# Mutating a minibinder against the Staphylococcus Rut operon repressor

The target is the Rut operon repressor from Staphylococcus, or possibly one domain of it.

Target sequence: MENKNSMKRKNEILEASLIAFSKNGYFKTTTAHIATIAGISQPYVFKFFKTKEALFIAALNQAFERIIESFEQIKSNNADIVEDMITAYETISNKYPNEVNIQVIAFSVTEENIQNTVRTGLLKIRDYALKRFENENVNNPENEVTTFLARGILCNISQFINLPSLINRNLNK

Starting binder sequence: SLEELRRELNELYSQSENVDDRKEELRARYERGPGNLTLAEIAFIATEELFEEDEEHTAEEIRERVEELLGSAPEEDVEAVAAVVAEAIYP

Predicted complex (target, then binder):
């Protein structure tokens, strides 16, 4: 009972933080704002996350994990793994817009622990995609991974600034 | 007032770069002597120590912890601090 209620509250705090950081950025967002969104006391936020930085890192790690999880659901015998991973990312970005926004925001935050989190998350995605493209015999897999990552980052930016024309072209009709 | 105590407790949390360090500082001050700790600082100590126990606490247990920290304080101070601590722990 206590562990399930505690985990539920921790997740509610994470969701509130994603909303707050997504809307206001890292520096303007306070733990008091997050507590208000979550409908709890500010001291209760600190039970789970001792600093704003720790909370941002937890929210950012959740965003990266959701991306990897979506890719892991793709069948291993797919005929076009590159297209399937693009489609999976588009699906997850529509489902989790705050997770997209926090990734863009994180690029601008120069705190070393946050920068390390960004580096680690992007490397996990790159390494997953490279292994997947190699196993499925994609031509020039390192080059295709670079292109895939570039497209994903542009997708995040286009969504963040609400400029869908950057990437919303049906070039494969 | 209860509203002022709640506001002061929230301000302590907002001003803390690291809540664990702040609690250790306040606890050390408390143990060194008569202390000039405010009711909000006592509430901060009680709240954080109850969180460290990682279990549910009855209103009676919260009140007992606050009484322990306040010593011979007026009953109204014990009640106010206990109420604010309960709100912090069970929002």
């Amino acid at each position: 009972m206590e562990n399930k209620n505690s985990m539920k509250r921790k997740n509610e705090i994470l969701e509130a933080s994603l909303i707050a950081f997504s809307k206001n950025g890292y520096f303007k967002t306070t733990t008091a704002h997050i507590a208000t969104i979550a409908g709890i006391s500010q001291p209760y936020v600190f039970k789970f996350f001792k600093t704003k930085e720790a909370l941002f890192i937890a929210a950012l790690n959740q965003a990266f994990e959701r991306i990897i999880e979506s890719f892991e659901q793709i069948k291993s015998n797919n005929a076009d793994i590159v297209e399937d991973m693009i489609t999976a990312y588009e699906t997850i970005s529509n489902k989790y817009p705050n997770e997209v926004n926090i990734q863009v925001i994180a690029f601008s935050v120069t705190e070393e622990n946050i920068q390390n989190t960004v580096r680690t998350g992007l490397l996990k995605i790159r390494d997953y995609a490279l292994k997947r493209f190699e196993n499925e015999n994609v031509n020039n897999p390192e080059n295709e991974v670079t292109t895939f990552l570039a497209r994903g980052i542009l997708c995040n930016i286009s969504q963040f600034i609400n400029l869908p024309s950057l990437i919303n072209r049906n070039l494969n009709k | 007032s209860l509203e002022e105590l709640r506001r002061e407790l929230n301000e302590l949390y907002s001003q803390s770069e690291n809540v664990d360090d702040r609690k250790e500082e306040l606890r050390a001050r408390y143990e060194r002597g008569p202390g000039n700790l405010t009711l909000a600082e006592i509430a901060f100590i009680a709240t954080e120590e109850l969180f460290e126990e990682d279990e549910e606490h009855t209103a009676e247990e919260i009140r007992e912890r606050v009484e322990e920290l306040l010593g011979s304080a007026p009953e109204e101070d014990v009640e106010a601090v206990a109420a604010v601590v309960a709100e912090a722990i069970y929002p």

All structures and binding outcomes here are computed predictions, not measurements.

Round 1. If the binder undergoes V19W, its complex with the target is predicted to form far less readily. In the parent sequence, V19 on helix 2 rests against target F46; with tryptophan there, the binder has no reliable modelled placement. Probably the large indole cannot fit where valine does, and V19 stays.

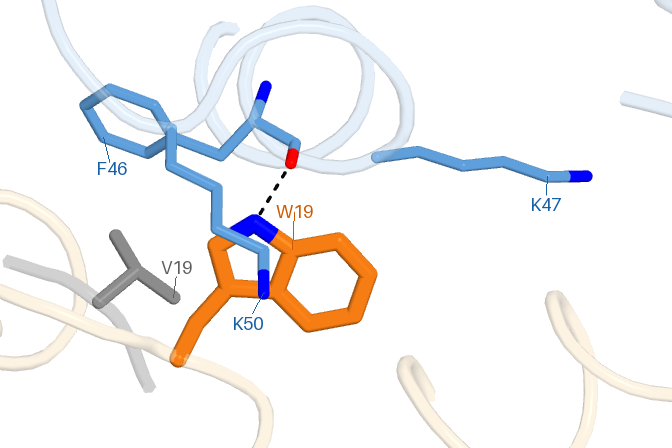
V19W, with the old side chain in gray, the new one in orange, and target F46, K47 and K50 in blue. Dashes in these pictures mark polar contacts in a single prediction; the text goes by what most predictions agree on, which may be fewer bonds.

Round 2. For the F51Y and E55Y variant, predicted affinity declines. Binder F51, on helix 3, lies against target P43, Y44 and K47, while loop residue E55 has no stable partner. The variant cannot be docked with confidence. Burying a new hydroxyl at position 51 could be costly, but either mutation may be responsible, and both are dropped.

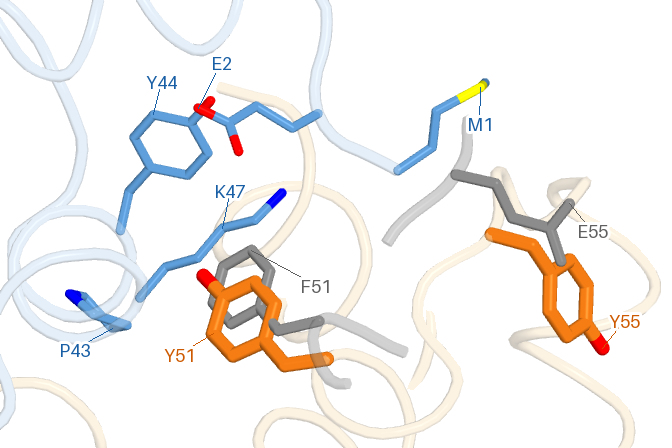
F51Y and E55Y, with target M1, E2, P43, Y44 and K47.

Round 3. As long as N10K is included, the binder is expected to underperform the parent sequence. N10, on helix 1, makes a backbone hydrogen bond with target Q42, whereas the lysine variant finds no convincing binding mode. A long, positive side chain may be unwelcome at this lysine-bearing site. The mutation is discarded.

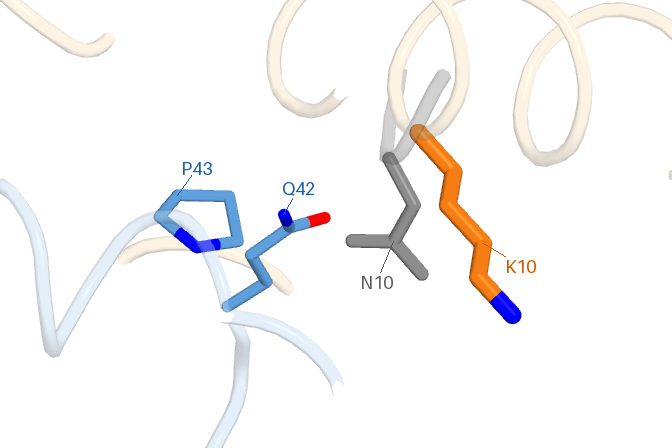
N10K, with target Q42 and P43.

Round 4. N10D with E87Y yields a binder predicted to grip the target more firmly, and both enter the parent sequence. D10 preserves the backbone hydrogen bond with target Q42. On helix 5, Y87 settles against target S41, which the glutamate only grazed. The added packing may help, as may an acid near a basic site, but the two contributions cannot be separated.

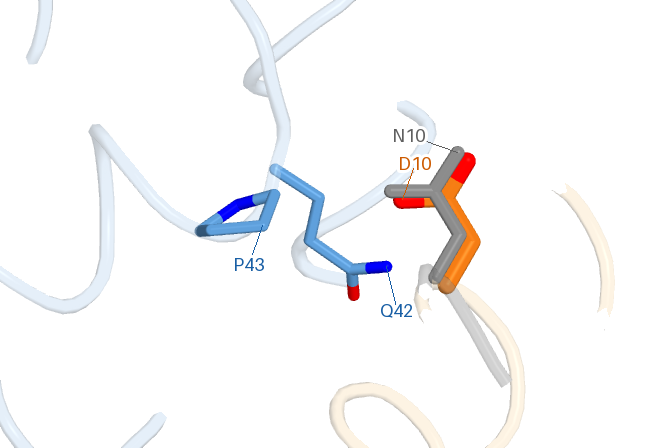
N10D, with target Q42 and P43.

Round 5. If the binder takes on Y13M and F51Y, the modelled complex forms much less readily, so neither is kept. Binder Y13, on helix 1, covers target Q42, P43 and F46, and binder F51 also meets that proline. With both changed, no dependable pose emerges. Disturbed aromatic packing around target P43 is plausible, though neither mutation can be singled out.

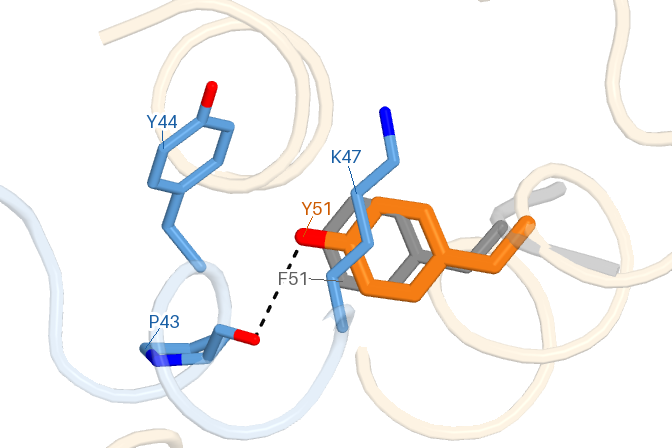
F51Y, with target P43, Y44 and K47.

Round 6. For the Y13R variant, computed affinity falls sharply, and Y13 stays. The tyrosine's contacts with target Q42, P43 and F46 give way to an uncertain placement of the binder. This single mutation suggests that a flexible, charged side chain cannot replace a ring on that largely nonpolar patch.

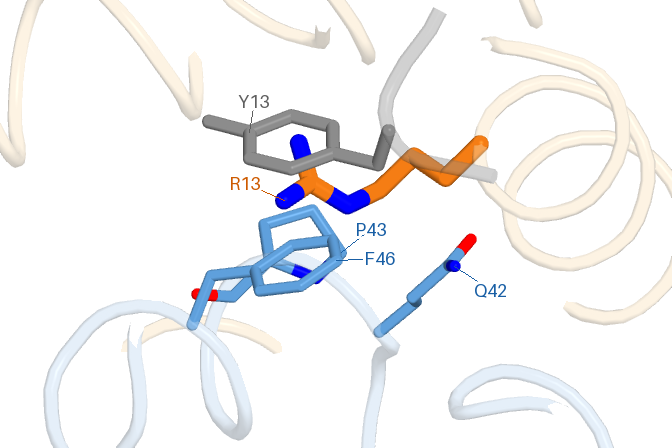
Y13R, with target Q42, P43 and F46.

Round 7. With S14Y included, the binder is predicted to fall far behind the parent sequence. S14, on helix 1, hydrogen-bonds to target Q42. Tyrosine gives up that bond and leans on target T30, while binder N18 loses its contact with target T51. The bulky ring probably shifts how this stretch sits, and it is rejected.

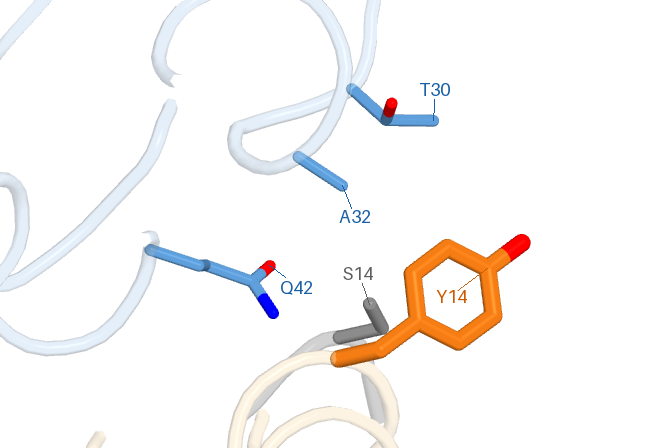
S14Y, with target T30, A32 and Q42.

Round 8. E25A yields a binder expected to hold the target about as firmly as the parent sequence, which stays unchanged. Neither glutamate nor alanine at this helix 2 position makes a lasting target contact, consistent with a side chain outside the interface.

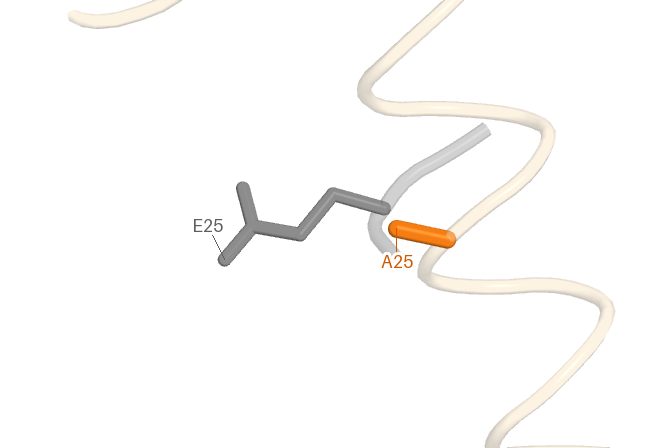
E25A, with no target residue near enough to draw.

Round 9. If the binder undergoes A88V, the complex is predicted to form less readily. Valine on helix 5 retains alanine's backbone hydrogen bond with target S41 and its packing against target P43, but neighbouring binder Y87 comes off S41. The branched side chain may crowd a close-fitting spot, and A88 remains.

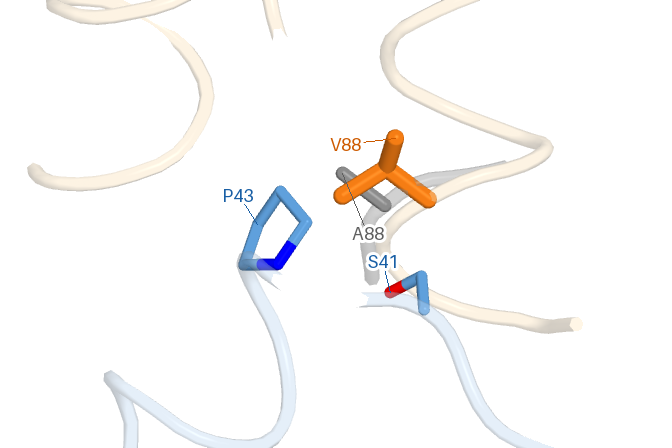
A88V, with target S41 and P43.

Round 10. For the Y90A variant, predicted affinity improves, and the mutation is carried forward. Y90, in the binder's C-terminal loop, has no persistent target contact, and alanine merely brushes target Y44. These contacts hardly explain the gain; perhaps removing the ring lets the tail settle more easily.

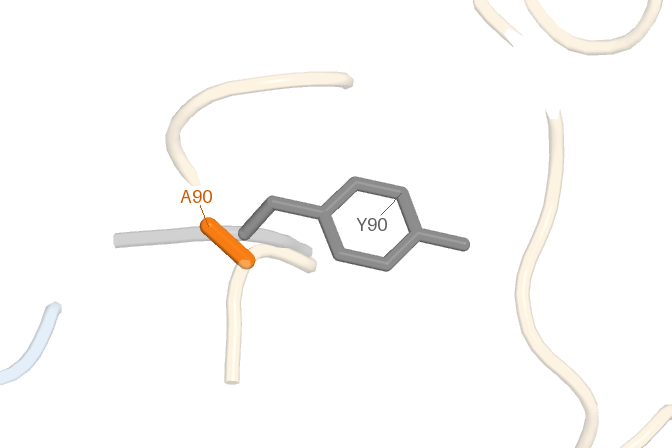
Y90A, with no target residue close enough to show.

Round 11. As long as Y13K and N18D are included, the binder is expected to trail the parent sequence badly. Y13 normally meets target Q42, P43 and F46, and loop residue N18 touches target T51, but the variant has no trustworthy bound arrangement. This echoes Y13R, although N18D may contribute too. Both mutations are dropped.

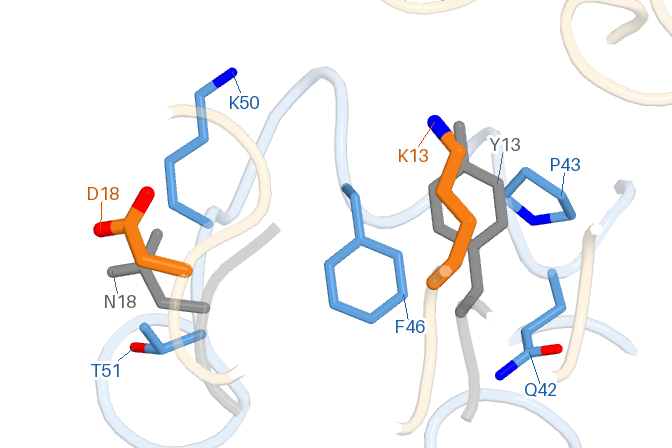
Y13K and N18D, with target Q42, P43, F46, K50 and T51.

Round 12. T47L gives a binder whose modelled grip roughly equals that of the parent sequence, and it is not adopted. On helix 3, leucine packs against target P43 where threonine only skimmed it, but binder Y87 loses its packing against target S41. One contact may simply offset the other.

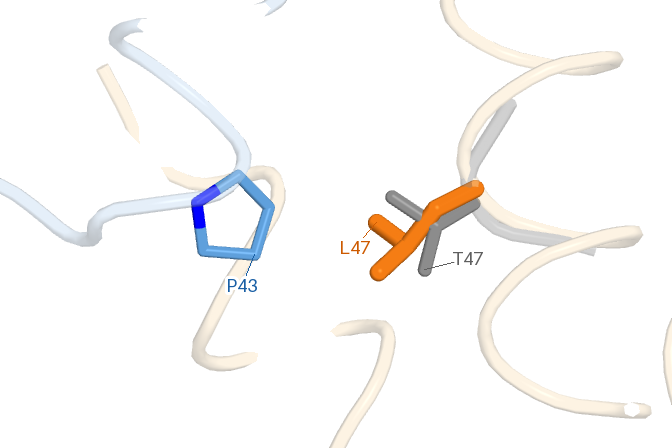
T47L, with target P43.

Round 13. If the binder undergoes S16V, the complex is predicted to form more readily. Serine in this loop has no regular partner, whereas valine reaches target F46. Binder V19 also gains packing against target K50, although binder E48 loses its salt bridge to that lysine. The extra nonpolar contact apparently outweighs the loss, and V16 joins the parent sequence.

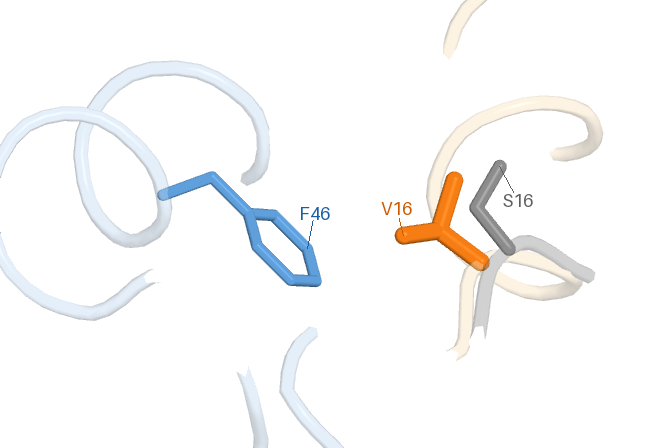
S16V, with target F46.

Round 14. For the S14G variant, computed affinity holds about steady, and serine is retained. Glycine still hydrogen-bonds with target Q42, now through the backbone. Taken with S14Y, this suggests that staying small and keeping a bond to Q42 matter more here than the serine hydroxyl itself.

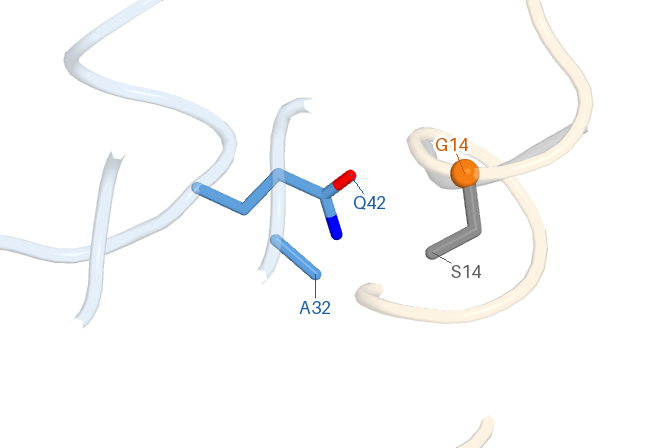
S14G, with target A32 and Q42.

Round 15. With I89T included, the binder is expected to track the parent sequence closely. Isoleucine and threonine on helix 5 both make only glancing contact with target Y44, so the added polarity probably matters little at this edge. I89 stays.

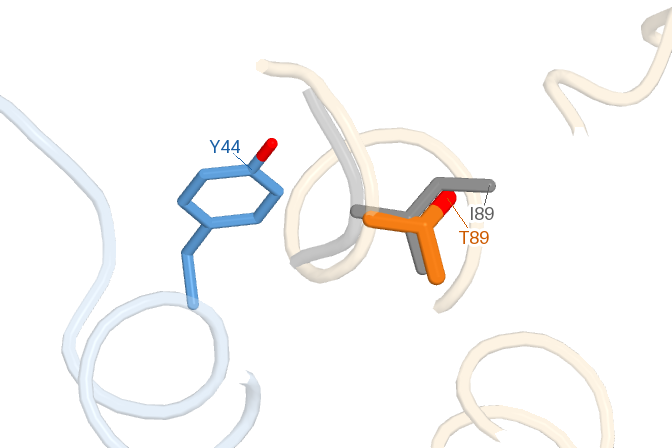
I89T, with target Y44.

Round 16. E56P yields a binder predicted to grip about as firmly as the parent sequence. Neither residue engages the target consistently, and the binder's loop seems to tolerate both the lost charge and proline's restricted backbone. The mutation is not taken forward.

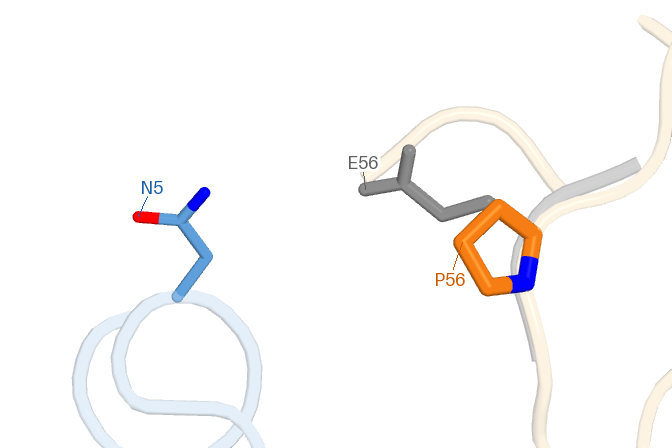
E56P, with target N5.

Round 17. If the binder undergoes E17P and D20G, the modelled complex forms far less readily, and both are rejected. Loop position 17 only grazes target K50 and T51, before and after. On helix 2, glycine forfeits the packing and salt bridge that D20 makes with target K50, although binder E48 regains its own bridge. Losing D20 is a plausible cause, but proline could also strain the loop.

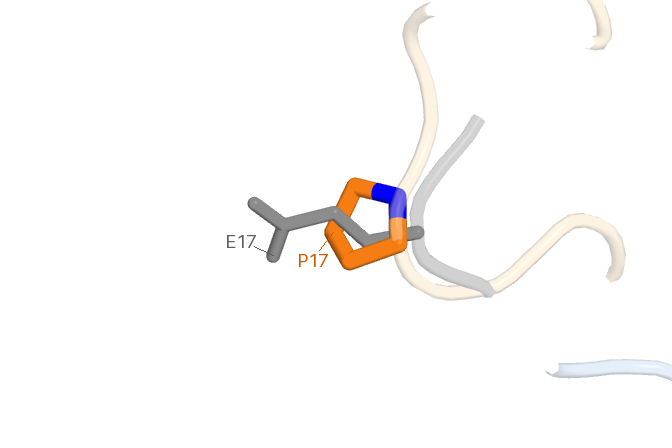
E17P, with no target residue near enough to appear.

The best design carries N10D, S16V, E87Y and Y90A. It is predicted to bind far better than the starting binder, with a confidently modelled interface.

Final binder sequence: SLEELRRELDELYSQVENVDDRKEELRARYERGPGNLTLAEIAFIATEELFEEDEEHTAEEIRERVEELLGSAPEEDVEAVAAVVAYAIAP

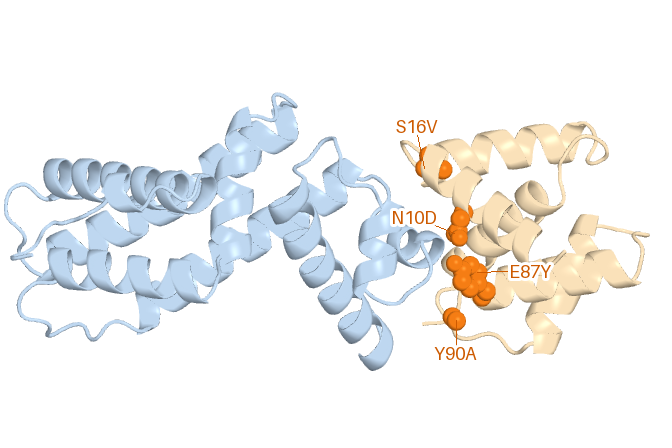
The whole final complex, with the target in pale blue, the binder in pale orange, and side chains that differ from the start as orange spheres.

The predictions favor a binder that covers target P43, Y44 and F46 with well-fitted, largely nonpolar side chains. That means aromatic rings at binder Y13 and F51, compact valines at positions 16 and 19 against target F46, and a small alanine at 88 beside target S41 and P43. Binder Y87 adds packing on target S41, though its benefit is seen only together with D10, and alanine is preferred to tyrosine at binder position 90.

Polar contacts surround this core. Binder D10 and a small residue at 14 hydrogen-bond with target Q42, while binder D20 and D54 form salt bridges with target K50 and K47, respectively. Binder N18 rests on target T51, and binder P91 meets target Y44 and makes a backbone hydrogen bond with target R9. The roles of D54 and P91 rest on the model alone, as neither is mutated.

The predictions argue against positive side chains at binder positions 10 and 13, and against extra bulk at 14, 19 and 88. Changing binder F51 or D20 also looks risky, although that evidence comes only from paired mutations.